The target was an archaeal HicB family antitoxin from a type II toxin-antitoxin system.

Target sequence: MEFNVIIEKDDEGWYVASVPQIQGCYTQGKTIQEVLERIKEAIEVCLKADGENVKPMKFIGIQKIEM

Starting minibinder: SKEEKFKEVREKIIEELKGNPGLASIFYLYLRRIYEGRLEIEEFTFDEVYEEFKRTNPDENYSEEEIRKKFEEMKELFKEFEEEVENQ

Modelled complex:
Amino acid sequence: MEFNVIIEKDDEGWYVASVPQIQGCYTQGKTIQEVLERIKEAIEVCLKADGENVKPMKFIGIQKIEM
Amino acid sequence: SKEEKFKEVREKIIEELKGNPGLASIFYLYLRRIYEGRLEIEEFTFDEVYEEFKRTNPDENYSEEEIRKKFEEMKELFKEFEEEVENQ
Repeated sequence: MEFNVIIEKDDEGWYVASVPQIQGCYTQGKTIQEVLERIKEAIEVCLKADGENVKPMKFIGIQKIEM
Repeated sequence: SKEEKFKEVREKIIEELKGNPGLASIFYLYLRRIYEGRLEIEEFTFDEVYEEFKRTNPDENYSEEEIRKKFEEMKELFKEFEEEVENQ
């Protein structure tokens, strides 16, 4: 099963990874490699806590929109 | 070892938070920060956890009292983790 991971950089320089398919599943790291390793662990924790709380979504893309 | 104790505490988080994966993820992140020396146990507070849970799990209807109870259990568990690591 594949999970969509969104990686962003906060204003303190940390990479923050989140998983839209699992509400509340996120982590942080100092490098992209670190945050990808940690998000895999976070996904495992979430699935072990409740493996049925996964939204079935197909990835299409990410778009920036200014208001 | 420190790593073995970390894994033990991680499994306890999963067991205690069955049915609440969002809160389990938050406690796991705080344990990771403490394990890496990026957060002191005194900085692990209910207010931070509760605000983070409300922000990241807006559809959940857990009461503040329920979250506080889980936080107190995790705070004690994380204190024990820190003490065991210091004695090694």

Every structure and binding effect described here was computed, and none was measured.

We began with Pro21Ile, after which predicted affinity was far lower. Pro21, in the binder's second helix, had rested against the target's Cys46, Asp50 and Asn53. With isoleucine there, the binder could not be placed reliably, so the cause stayed unclear.

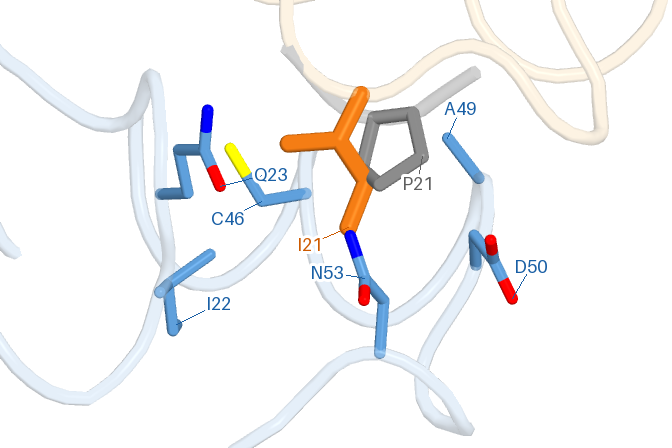
Pro21Ile near the target's Cys46, Asp50 and Asn53, with the old side chain gray, the new one orange and target residues blue. Only one of the repeated predictions is pictured each time, with dashes for its possible hydrogen bonds; only those that persist from model to model count as bonds in the text.

When Leu17Ala, Ala24Met and Asp59Gln were modeled together, the complex was greatly destabilized. Leu17 and Ala24 had grazed the target's Ala49, Ala24 also its Val45, and Asp59 its Gln23. Methionine may have crowded a tight space, but no dependable binding arrangement emerged to check that.

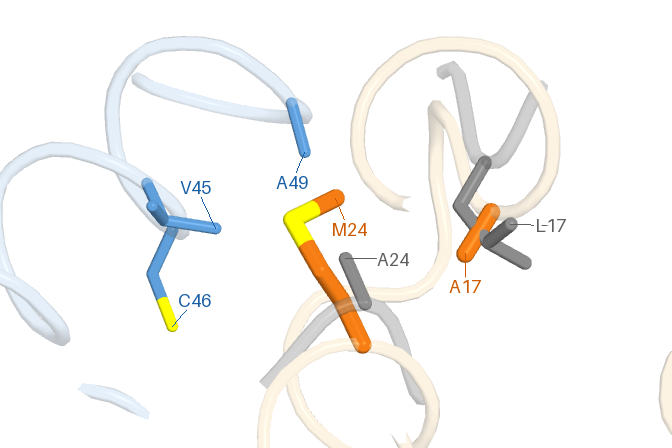
Ala24Met and Leu17Ala beside the target's Val45, Cys46 and Ala49.

Predicted affinity after Glu11Asp, Ala24Thr and Ile26His stood below that of the reference, still our starting design. Glu11 had formed a salt bridge with the target's Lys48, and Ile26 had brushed its Tyr26. Placement was again uncertain. Both variants enlarging Ala24 had lost ground, though neither isolated that substitution.

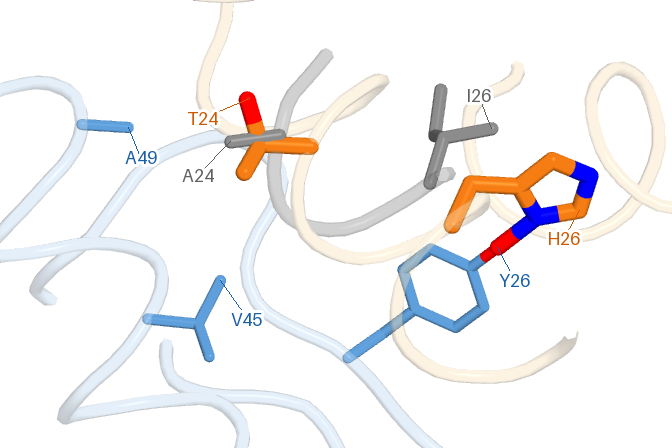
Ala24Thr and Ile26His with the target's Tyr26, Val45 and Ala49.

When Pro21Ile, Arg38Glu and Glu52Leu were introduced together, predicted binding improved. Ile21 kept proline's contacts and also reached the target's Ile22. The binder's loop residue 38 had faced a like charge in the target's own Arg38; as glutamate it formed a salt bridge there, although it now met a like charge in the target's Glu34. Leu52, in the third helix, gave up a hydrogen bond to the target's Tyr26 but still lay against it.

Since Pro21Ile had done badly alone, the gain presumably depended on one or both companions. All three were carried into the new reference.

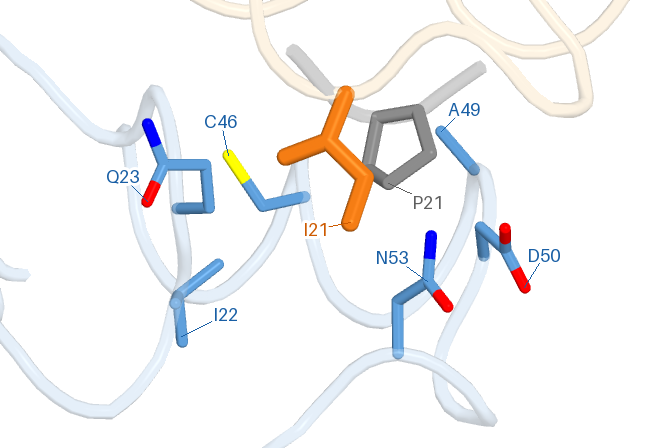
Pro21Ile among the target's Ile22, Cys46, Asp50 and Asn53.

The bottom line on Arg10Leu, Ile14Val and Glu72Asp was improved predicted binding. In the first helix, Leu10 touched the target's Val45 more lightly than arginine had, while Val14 still met its Val45 and Lys48. Residue 72 made no lasting contact either way. The smaller side chains may have let the second helix settle, since the binder's Ser25 and Tyr28 gained hydrogen bonds to the target backbone at Gly24 and Arg38. This variant became the reference.

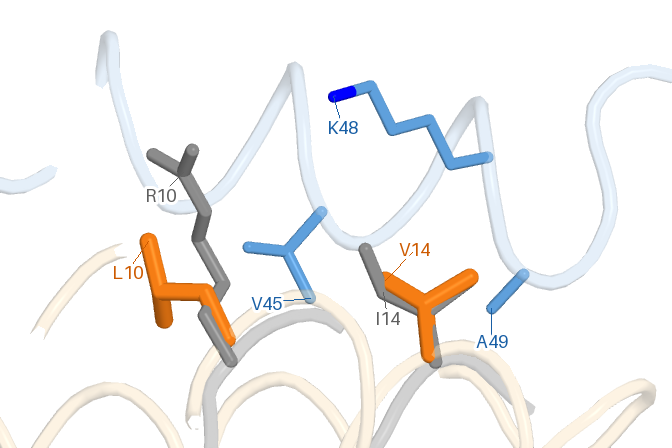
Ile14Val and Arg10Leu facing the target's Val45, Lys48 and Ala49.

The variant combining Val14Ile, Ile21Pro and Glu38Arg showed a large loss in computed affinity. These substitutions restored three starting residues. Ile14 had the same partners as valine, but proline lost the target's Ile22 and Gly24, and residue 38 regained a salt bridge to the target's Glu34 while again confronting its Arg38. Poorer packing and that repulsion could both have contributed.

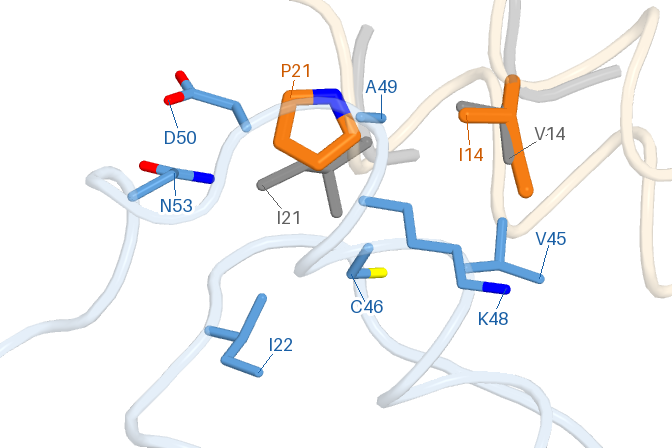
Ile21Pro and Val14Ile with the target's Ile22, Val45, Cys46 and Lys48.

After Val14Ile, Tyr28Phe and Glu36Ala, predicted affinity was much lower. Phe28 still lay on the target's Glu41, Ala42 and Val45 but, lacking a hydroxyl, lost the hydrogen bonds to Glu41 and the backbone of target Arg38. Ala36 gave up the salt bridge to that arginine, while residue 14 kept its partners. The missing polar bonds were a plausible cause, although we could not apportion the loss.

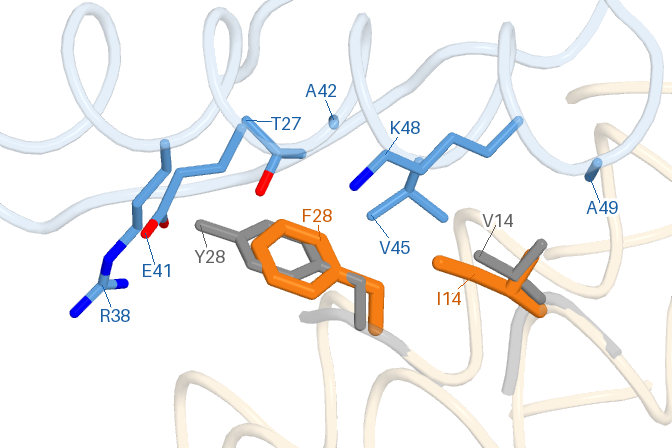
Tyr28Phe and Val14Ile along the target's Arg38, Glu41, Ala42, Val45 and Lys48.

When Ser25Leu was modeled, the complex was destabilized. Serine, in the second helix, had hydrogen-bonded to the backbone of the target's Gly24. Leucine instead pressed against its Cys25 and Ala42, and the binder's Ile21 lost touch with target Ile22 and Gly24. Added bulk apparently could not replace a small, well-placed hydroxyl.

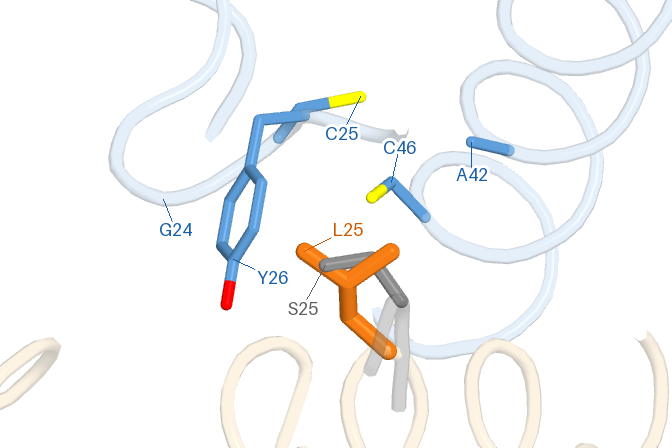
Ser25Leu beside the target's Gly24, Cys25 and Ala42.

Predicted affinity after Arg32Tyr stood far below that of the reference. The binder's Arg32 had lain along the target's Arg38 and formed a salt bridge with its Glu41. Tyrosine could not supply that charge, a likely explanation, although the modeled complex was too uncertain to show new contacts.

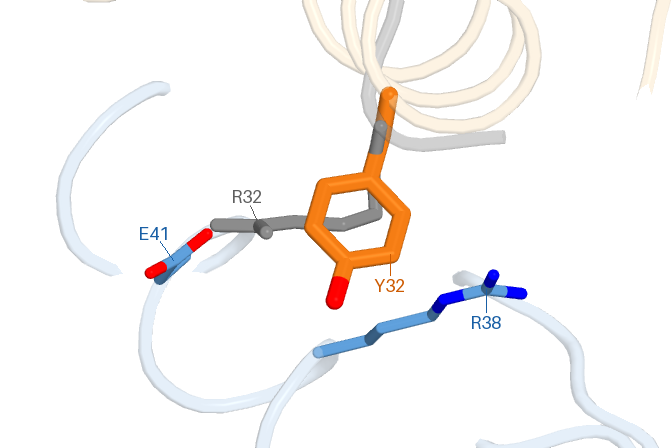
Arg32Tyr next to the target's Arg38 and Glu41.

With Leu10Arg, Tyr28Phe and Arg32Ala in the reference, predicted binding declined sharply. Arg10 leaned on the target's Val45, Phe28 again lacked tyrosine's hydrogen bonds, and Ala32 touched the target's Arg38 without any bridge to Glu41. The binder's Glu36 also lost its salt bridge. Together with the previous variant, this suggested that the target's Glu41 needed its polar partners.

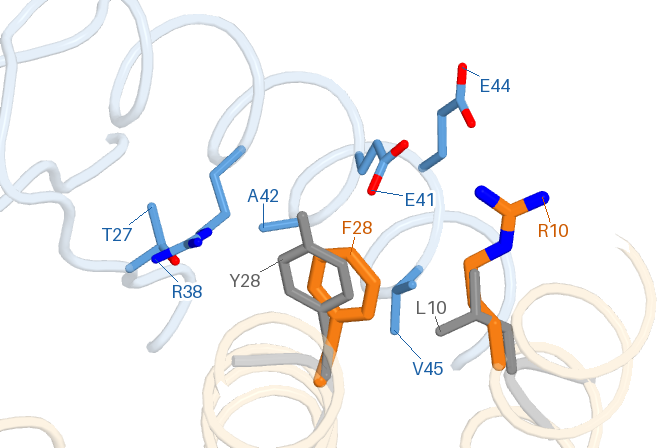
Tyr28Phe and Leu10Arg with the target's Arg38, Glu41, Ala42 and Val45.

For Leu29Ile, the bottom line was much poorer predicted binding. Leucine had rested on Gln28 in a target strand, whereas isoleucine met Tyr26 and Thr27. Next door, the binder's Tyr28 lost its packing against target Arg38 and Val45. Branching closer to the backbone may have shifted how the helix sat.

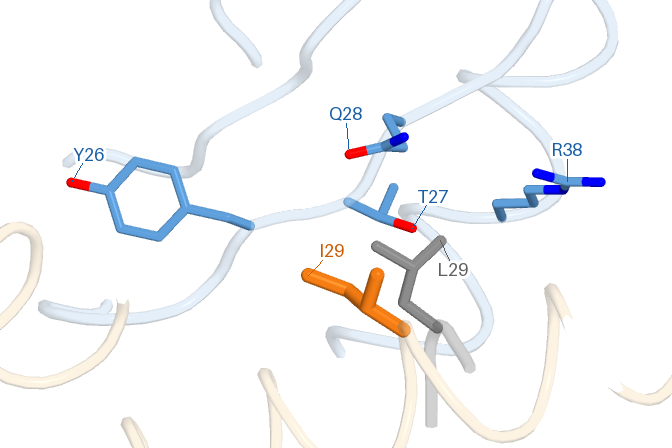
Leu29Ile against the target's Tyr26, Thr27 and Gln28.

Variant Phe6His brought a large loss in computed affinity. Phenylalanine, in the first helix, had only skimmed the target's Glu41, and histidine made no persistent contact. So small a difference did not explain the result; perhaps the hydrophobic ring supported the binder's own fold.

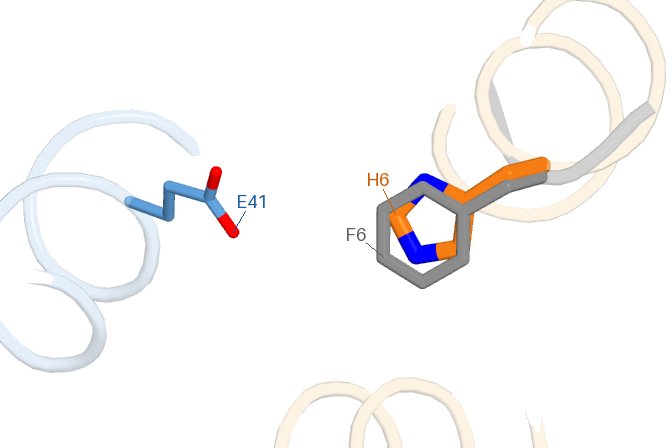
Phe6His near the target's Glu41.

After Ser25Lys, predicted affinity was far lower. Serine's hydrogen bond to the target's Gly24 was at stake again, and this time no trustworthy placement was found. As with leucine, a larger side chain seemed poorly suited to a position so near the target backbone.

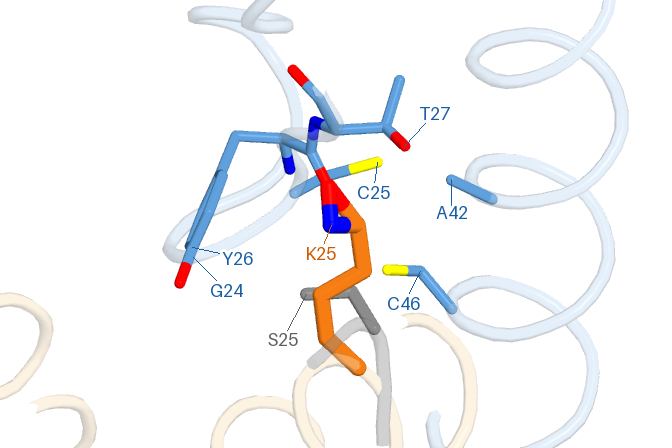
Ser25Lys near the target's Gly24, Cys25 and Tyr26.

When Arg33Glu was modeled, the complex was destabilized. The binder's Arg33 had lain against the target's Trp14, while glutamate hydrogen-bonded to its Gln28 instead. A long, positive side chain suits an aromatic face, and the new bond apparently did not make up for losing that contact.

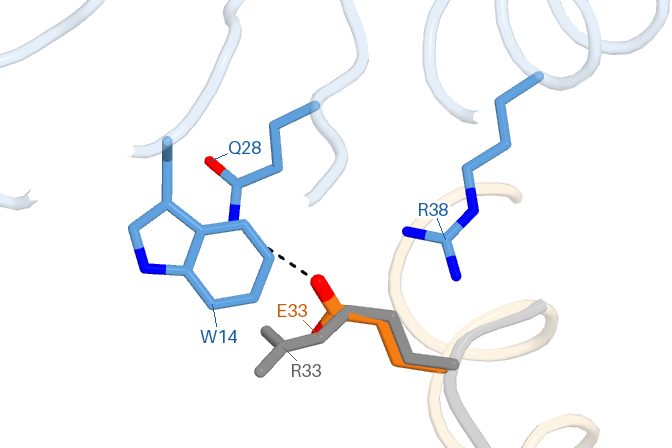
Arg33Glu with the target's Trp14, Gln28 and Arg38.

Predicted affinity after Glu36Asp stood above that of the reference. At the end of the second helix, aspartate kept both the salt bridge to the target's Arg38 and the like-charge approach to its Glu34. The contacts therefore did not explain the gain, though a shorter side chain might have held the charge more favorably. We carried Asp36 forward.

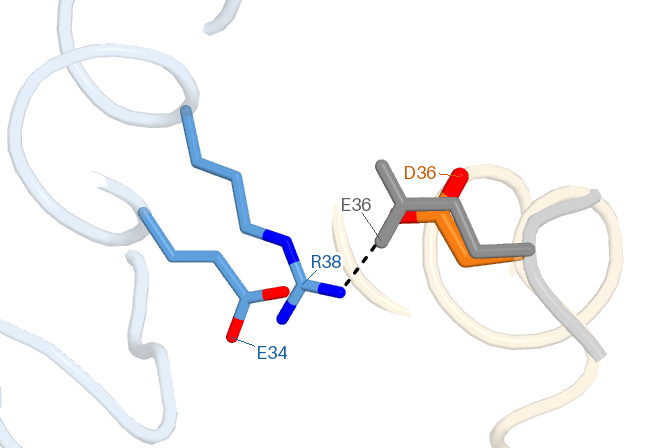
Glu36Asp beside the target's Glu34 and Arg38.

When Asn61Gln was introduced, predicted binding held about steady. This binder loop position had no stable contact with the target as either amide. A salt bridge appeared between the binder's Glu38 and the target's Lys30 without clear benefit, and the reference kept Asn61.

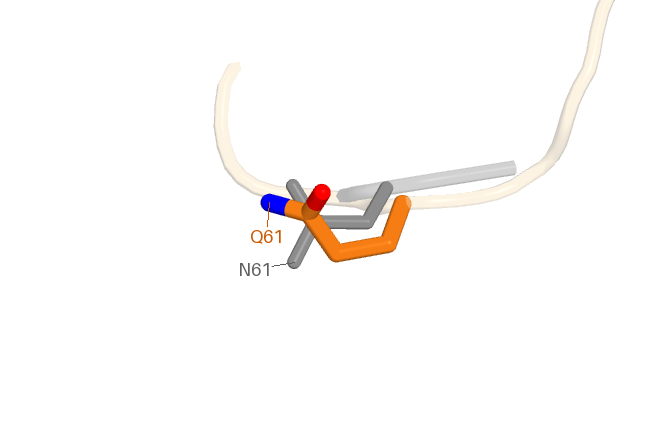
Asn61Gln, with no target residue close enough to be drawn.

The best design overall thus carried Arg10Leu, Ile14Val, Pro21Ile, Glu36Asp, Arg38Glu, Glu52Leu and Glu72Asp. Its interface was modeled with confidence, and it was predicted to bind far better than the starting design.

Final sequence: SKEEKFKEVLEKIVEELKGNIGLASIFYLYLRRIYDGELEIEEFTFDEVYELFKRTNPDENYSEEEIRKKFDEMKELFKEFEEEVENQ

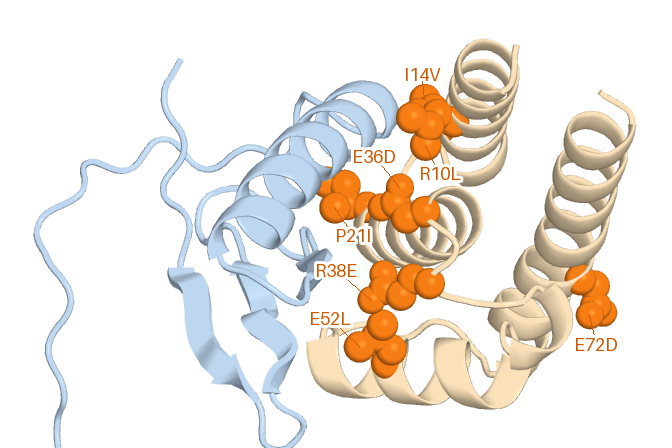
The whole final complex, with the target pale blue, the binder pale orange and side chains that differ from the start as orange spheres.

So what did this target want? The predictions favored an interface carried mainly by the binder's second helix. That meant a small hydrogen-bonding serine at 25 for the target's Gly24, tyrosine at 28 and arginine at 32 for its Glu41, leucine at 29 against its Gln28, and arginine at 33 on its Trp14. They also favored acidic residues at binder positions 36 and 38 around the target's Arg38, with aspartate preferred at 36.

Around that core, the favored design set Val14 against the target's Val45 and Lys48, Ile21 against its Ile22 and Cys46, and Leu52 and Thr56 on its Tyr26, while the binder's Gly19 made a backbone hydrogen bond to target Ala49. Its substitutions at 10, 14, 21, 38, 52 and 72 had helped only in groups, so none earned individual credit.

The predictions argued against bulk at binder position 25, isoleucine at 29, glutamate at 33, histidine at 6 and isoleucine at 21 without its companions. They also disfavored removing the polar partners of the target's Glu41 and, more tentatively, enlarging the binder's Ala24.